User: The target is a translation elongation factor-like protein from Candidatus Berkelbacteria.

Target sequence: MLDFMVYNNIEEIIKKGDKMVEGKNEGVFIGEITHFFPHVSAAVVKVESPIKIGDQIKIVAANGDQFEQEISSIQIDKKEIEEASVGDEIGLKVDQKVHQGMKVYKI

Starting minibinder: QREELIKKMKKAAKEILKEKLKKTKSKTTRYLLLKDAAWEYLDKTNITISDETFEEIFDEILKEI

Folding the sequences together gives this model.
């Protein structure tokens, strides 16, 4: 999701306004969950905004169900890492069951 | 028995890799898939081990596949 302040043309404002009305208070978009592995409690996310251990996030389902948690574990390949950059594909430890398609926001 | 469990979990991991490696997946997704499947095997066979013991066994399995 692009930051609203850069765009002033009416059509883009209306388009972002419609999207902003629905998700305006969600925070900075981190990425969409592509996999959930229930036995290790990890969700796979390709990162679209930087994150680090300790960040507060909100995970939102299409039906409106959501929960918040602190990031306690980020993993790339076999390694636990302290932070992730845009483009990294990570395993994110999740506190509750999630599924593919849920969206992750930094709050 | 630890060695018997390692052999069975290696066999399961190799089967998953054969079936799933036909398509490129990230190293992160493959690692988590294998780790999750290893825990699922233990759950389905009612084998209880500590997280520490699991990590030791899983590391051994990864070295051989």
């Amino acid at each position: 999701m692009l930051d609203f302040m850069v765009y002033n043309n009416i059509e883009e404002i209306i388009k972002k306004g419609d999207k902003m009305v629905e998700g305006k208070n969600e925070g900075v978009f981190i990425g969409e969950i592509t996999h959930f592995f229930p036995h290790v409690s990890a969700a796979v996310v390709k990162v679209e905004s930087p994150i680090k251990i300790g960040d507060q996030i909100k995970i939102v389902a299409a039906n409106g169900d959501q929960f918040e948690q602190e990031i306690s574990s980020i993993q790339i390949d076999k390694k636990e890492i302290e932070e992730a950059s845009v483009g990294d594909e990570i395993g994110l430890k999740v506190d509750q069951k999630v599924h593919q398609g849920m969206k992750v926001y930094k709050i | 028995q630890r060695e018997e469990l390692i052999k069975k979990m290696k066999k399961a991991a190799k089967e998953i890799l054969k079936e799933k490696l036909k398509k490129t997946k990230s190293k992160t997704t493959r690692y988590l898939l294998l780790k999750d499947a290893a825990w699922e095997y233990l759950d389905k066979t009612n084998i209880t081990i500590s997280d520490e013991t699991f990590e030791e066994i899983f590391d051994e399995i990864l070295k051989e596949i």

Reply: All structures and outcomes here are computed predictions, with no affinity measurements behind them.

User: What does E40D do in the binder's second helix?

Reply: E40D ranks about level with the starting design, which remains the reference, meaning the best design so far. Both glutamate and the shorter aspartate rest against target H39, so the extra reach seems unnecessary.

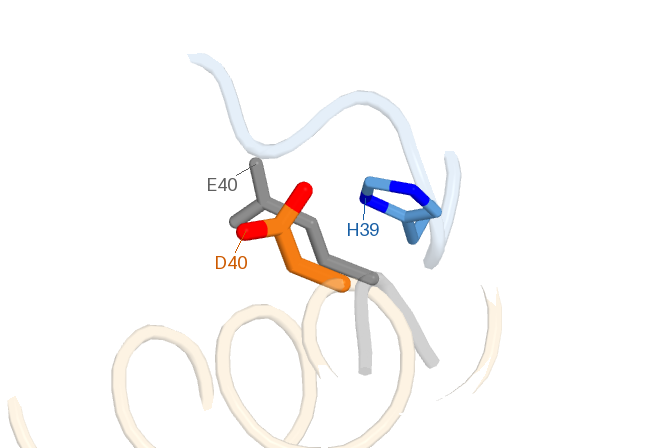
E40D beside target H39, with the old side chain gray, the new one orange and the target blue. The close-ups each come from a single predicted structure, whose polar contacts are dashed; the description keeps to bonds found in a majority of the models.

User: What about I65L, at the binder's C-terminus?

Reply: I65L leaves predicted binding essentially unchanged and is not kept. Neither isomer makes a lasting target contact from this loop position.

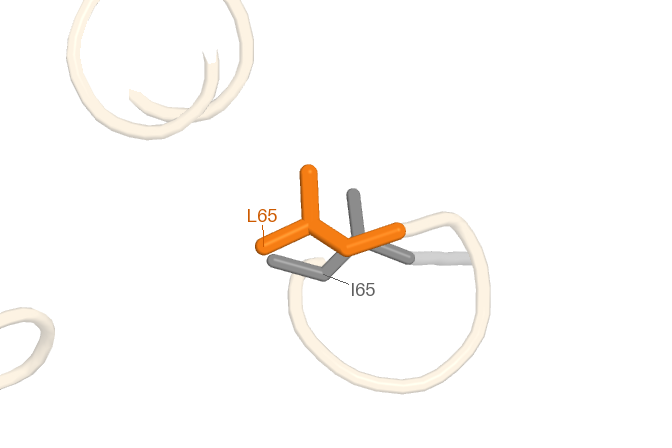
I65L, with no target residue close enough to draw.

User: How does Y31R in helix 2 fare?

Reply: Y31R is predicted to impair binding severely. The tyrosine lies against target Q75, D77 and K78, whereas the arginine candidate cannot be placed with confidence. A flat ring may suit that surface better than a flexible, charged chain.

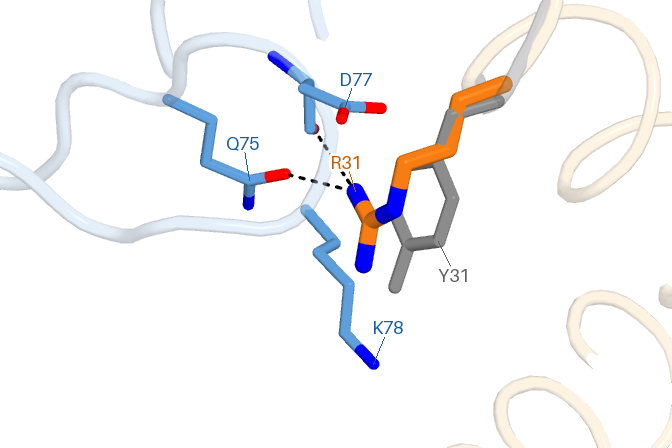
Y31R with target Q75, D77 and K78.

User: And L32M, next along the helix?

Reply: L32M ranks lower than the reference. Methionine keeps leucine's contacts with target F37 and A42 and also reaches Q75 and G91, but binder Y31 loses its contact with target Q75. The longer chain may intrude on its neighbor, so touching more of the target need not help.

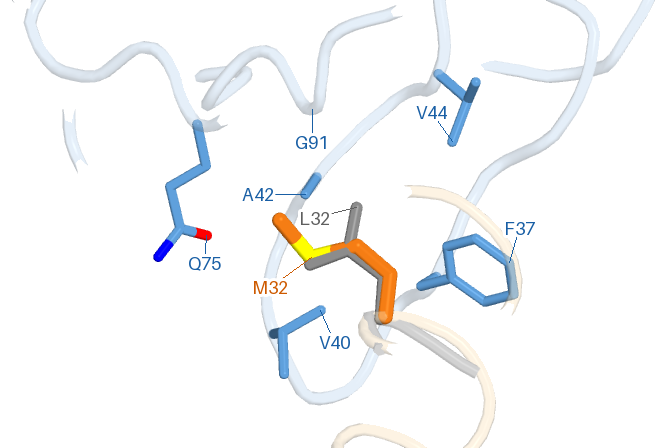
L32M among target F37, A42, Q75 and G91.

User: What happens with K35S, also in helix 2?

Reply: K35S is expected to reduce affinity. Lysine leans on target V40, probably through its hydrocarbon stem, while the short serine only grazes it. The hydrogen bond from binder T29 to target E89 also disappears.

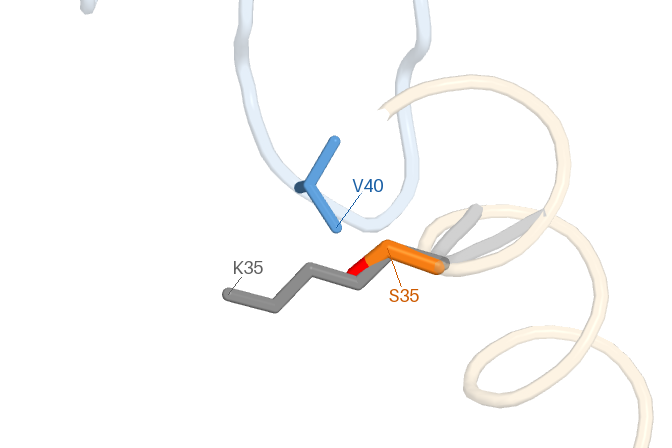
K35S beside target V40.

User: How about T28N, near the start of that helix?

Reply: T28N is predicted to impair binding. Threonine hydrogen-bonds to the backbone of target D77 and E89 and nestles against E89 and I90. Asparagine keeps those bonds and adds bonding to target Q75, but its packing shifts to I76, and binder K27 and Y31 lose contact with target D77. The added bonds apparently do not repay the disturbed fit.

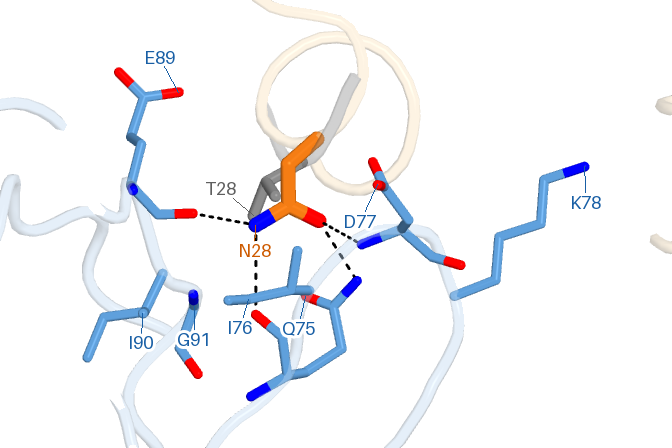
T28N with target Q75, I76, D77, E89 and I90.

User: What does E40M do?

Reply: With E40M, the ranking hardly moves. Methionine sits against target H39 as glutamate does, suggesting that this contact needs no negative charge.

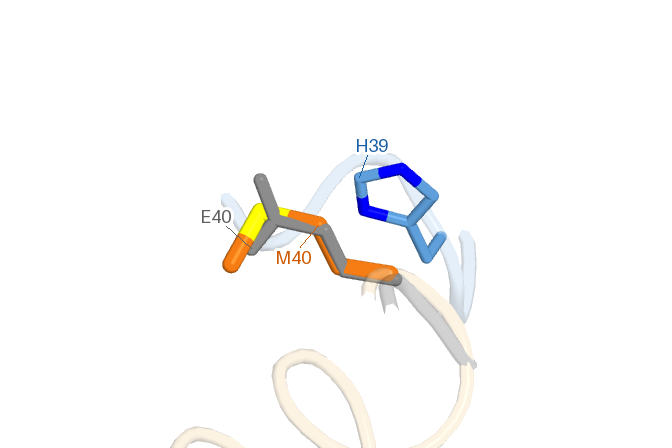
E40M beside target H39.

User: And D36N, midway along helix 2?

Reply: D36N has little effect on expected affinity, so the starting design is still the reference. Asparagine retains the packing against target F37 and H39 and the hydrogen bond to the H39 backbone, but loses the bond to the V40 backbone. A new contact between binder D43 and target H39 may compensate.

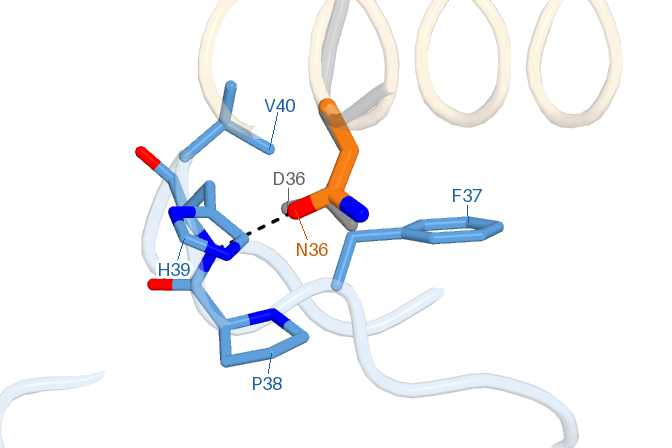
D36N with target F37, P38, H39 and V40.

User: What comes of L33Y in the same helix?

Reply: L33Y is predicted to improve binding greatly, and this candidate becomes the reference. Both residues lie against target F37, and binder T29 actually loses its hydrogen bond to target E89, so the contacts alone do not explain the gain. Plausibly, an aromatic ring fits against phenylalanine better than leucine does.

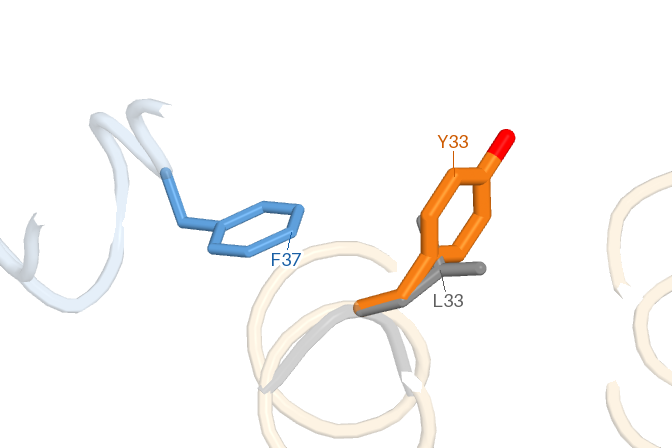
L33Y beside target F37.

User: With Y33 in the binder, how does E40D do?

Reply: E40D ranks about the same as the new reference and is set aside. Position 40 still touches target H39. Binder D36 loses a hydrogen bond to that histidine, at no evident cost.

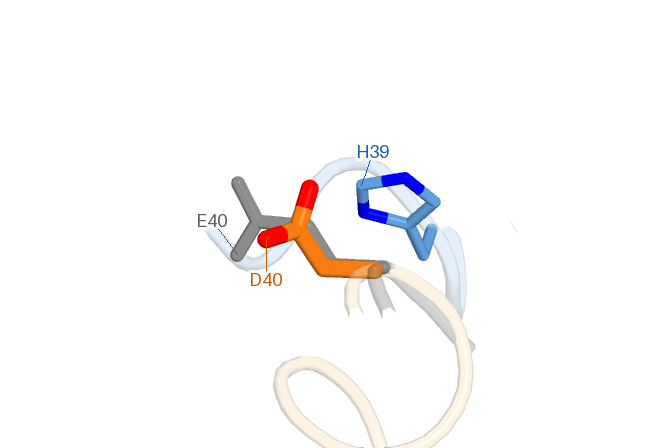
E40D next to target H39.

User: What about S26R, in the loop before helix 2?

Reply: S26R is expected to reduce affinity sharply. Serine hydrogen-bonds to target E89, but with arginine no reliable bound arrangement emerges. Although arginine could in principle pair with glutamate, it may be too large for this spot.

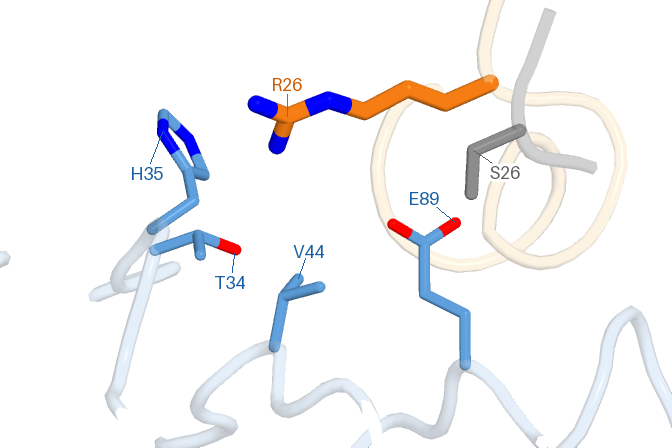
S26R with target T34, H35, V44 and E89.

User: How does Y33W compare with the reference?

Reply: Y33W ranks far lower. Tryptophan still meets target F37 and extends to H35, while binder T29 loses its own contact with that histidine. Since tyrosine outranks both leucine and tryptophan, the site seems to favor a single ring, with the double ring perhaps crowding its neighbor.

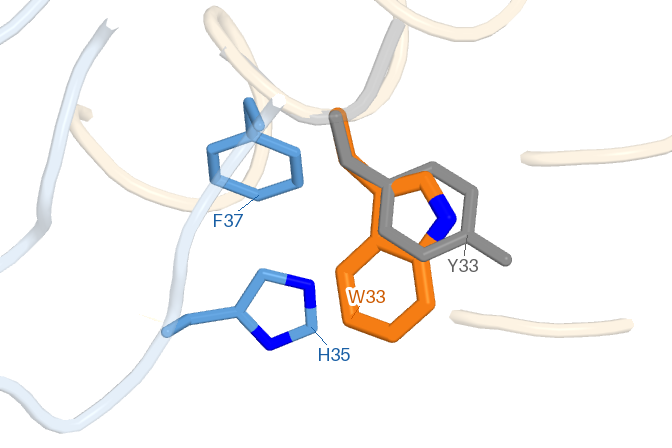
Y33W with target H35 and F37.

User: And T29I, early in helix 2?

Reply: T29I is expected to enhance affinity, and it joins L33Y in the reference. Threonine, no longer bonded to target E89, touches only H35, whereas isoleucine contacts target H35, V44 and E89. Exchanging the hydroxyl for more hydrocarbon probably covers this strand surface better while preserving the branched shape.

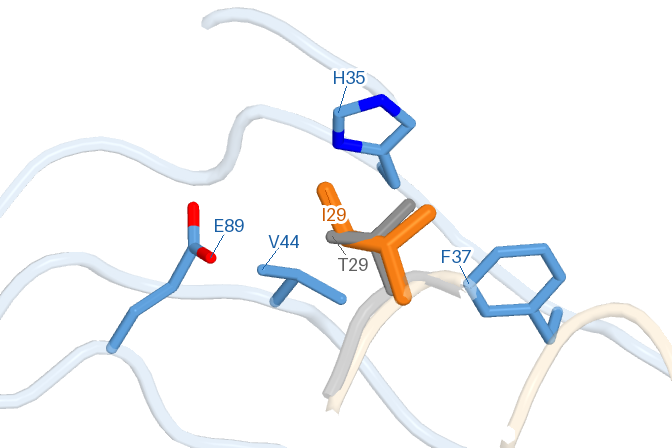
T29I among target H35, F37, V44 and E89.

User: What does Y41F do, farther along that helix?

Reply: Y41F makes no appreciable difference to predicted binding and is not adopted. The ring has no consistent contact with the target, with or without its hydroxyl.

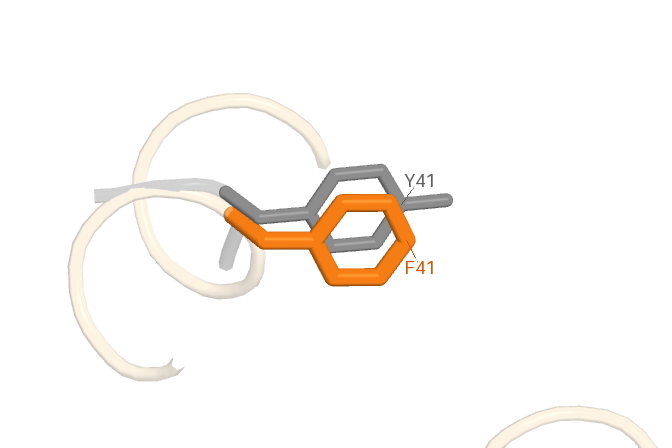
Y41F, with no target residue near enough to show.

User: How does E40D fare alongside binder I29 and Y33?

Reply: E40D again ranks roughly level, so glutamate stays. Aspartate keeps the packing against target H39 and adds a hydrogen bond to it. Binder D43 also gains a bond to that histidine while binder D36 loses one, which looks like an exchange of partners with little net benefit.

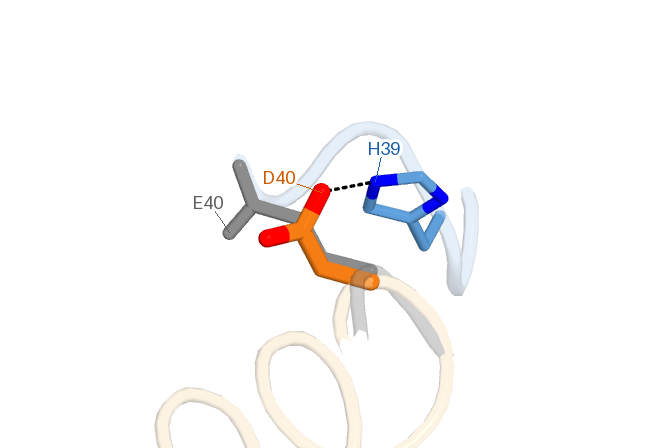
E40D with target H39.

User: What about Y31F?

Reply: Expected affinity holds steady with Y31F, and the reference is unchanged. Phenylalanine covers target Q75, D77 and K78 just as tyrosine does. Taken with Y31R, this suggests that the ring matters and the hydroxyl is dispensable.

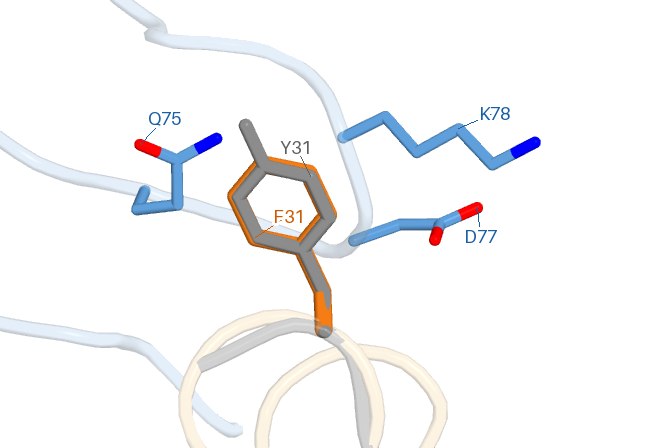
Y31F with target Q75, D77 and K78.

User: What happens with L17Y in helix 1?

Reply: L17Y is predicted to impair binding strongly. Neither residue steadily touches the target, and a new hydrogen bond from binder D43 to target H39 does not explain the drop. The bulkier side chain might disturb packing among the binder's own helices.

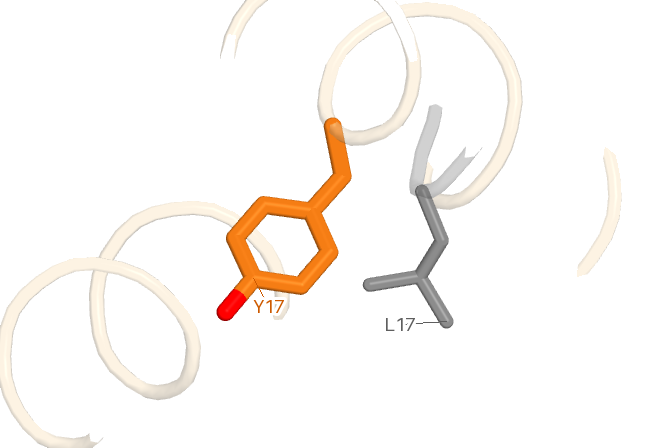
L17Y, with no target residue within drawing range.

User: And L62I in helix 3?

Reply: L62I ranks on a par with the reference and is not carried forward. Leucine only brushes target K78, while isoleucine rests against it and hydrogen-bonds to it through the binder backbone. Such contacts with a flexible lysine may be worth little.

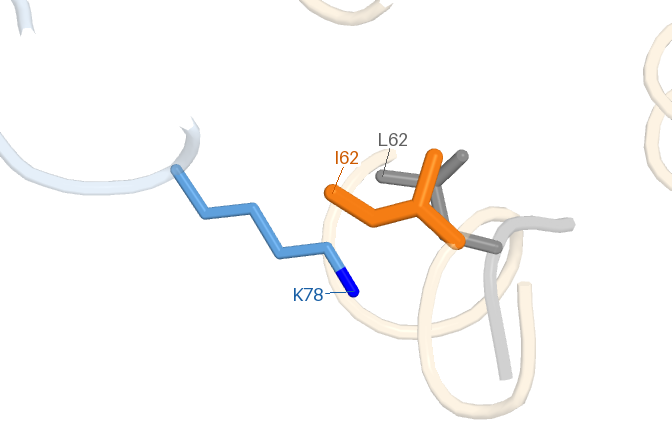
L62I beside target K78.

User: What does D36F do?

Reply: D36F is expected to reduce affinity drastically. Aspartate lies against target F37 and H39 and hydrogen-bonds to the H39 side chain and the backbone of H39 and V40. The phenylalanine candidate has no dependable placement on the target. Since asparagine is tolerated in the starting design, the likely problem is added bulk together with lost hydrogen bonding.

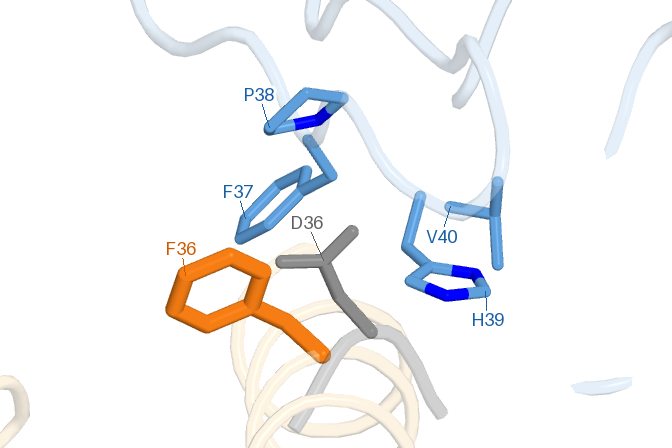
D36F with target F37, P38, H39 and V40.

User: Which candidate is best overall?

Reply: The one carrying the mutations L33Y and T29I, which ranks far higher than the start and has a confidently predicted interface.

Its sequence: QREELIKKMKKAAKEILKEKLKKTKSKTIRYLYLKDAAWEYLDKTNITISDETFEEIFDEILKEI

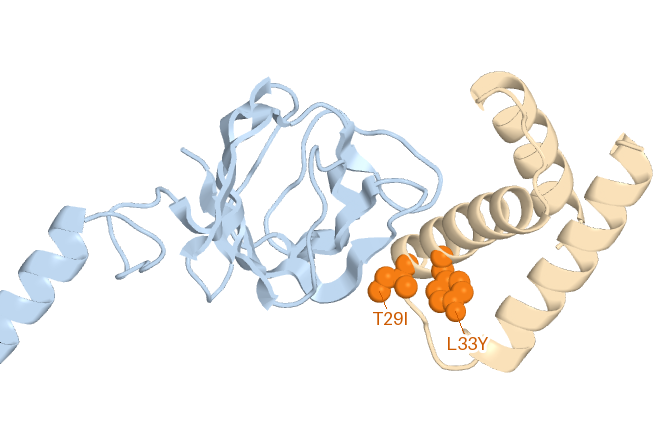
The final complex, with the target pale blue, the binder pale orange and the side chains changed by T29I and L33Y as orange spheres.

User: What does this target want from a binder?

Reply: The predictions favor an interface carried by helix 2 and the loop before it. At its center, they prefer a branched hydrophobic isoleucine at binder position 29 against target H35, V44 and E89, leucine at 32 against target F37 and A42, and tyrosine at 33 against target F37. Binder position 31 suits tyrosine or phenylalanine over target Q75, D77 and K78, and 35 suits a chain long enough to reach target V40.

Small polar residues are favored for the hydrogen bonds: binder S26 to target E89, binder T28 to the backbone of target D77 and E89, and aspartate or asparagine at 36 to the target's H39 loop. Binder K27 and W39 touch target D77 and H39 respectively, but no mutation tests them. Binder positions 40, 41, 62 and 65 are indifferent to the substitutions tried.

The predictions most strongly disfavor arginine at binder position 26 or 31, tryptophan at 33, phenylalanine at 36 and, away from the interface, tyrosine at 17. They also count against asparagine at 28, methionine at 32 and serine at 35. Overall, they favor side chains that fit their own patch of the target without taking contacts from their neighbors.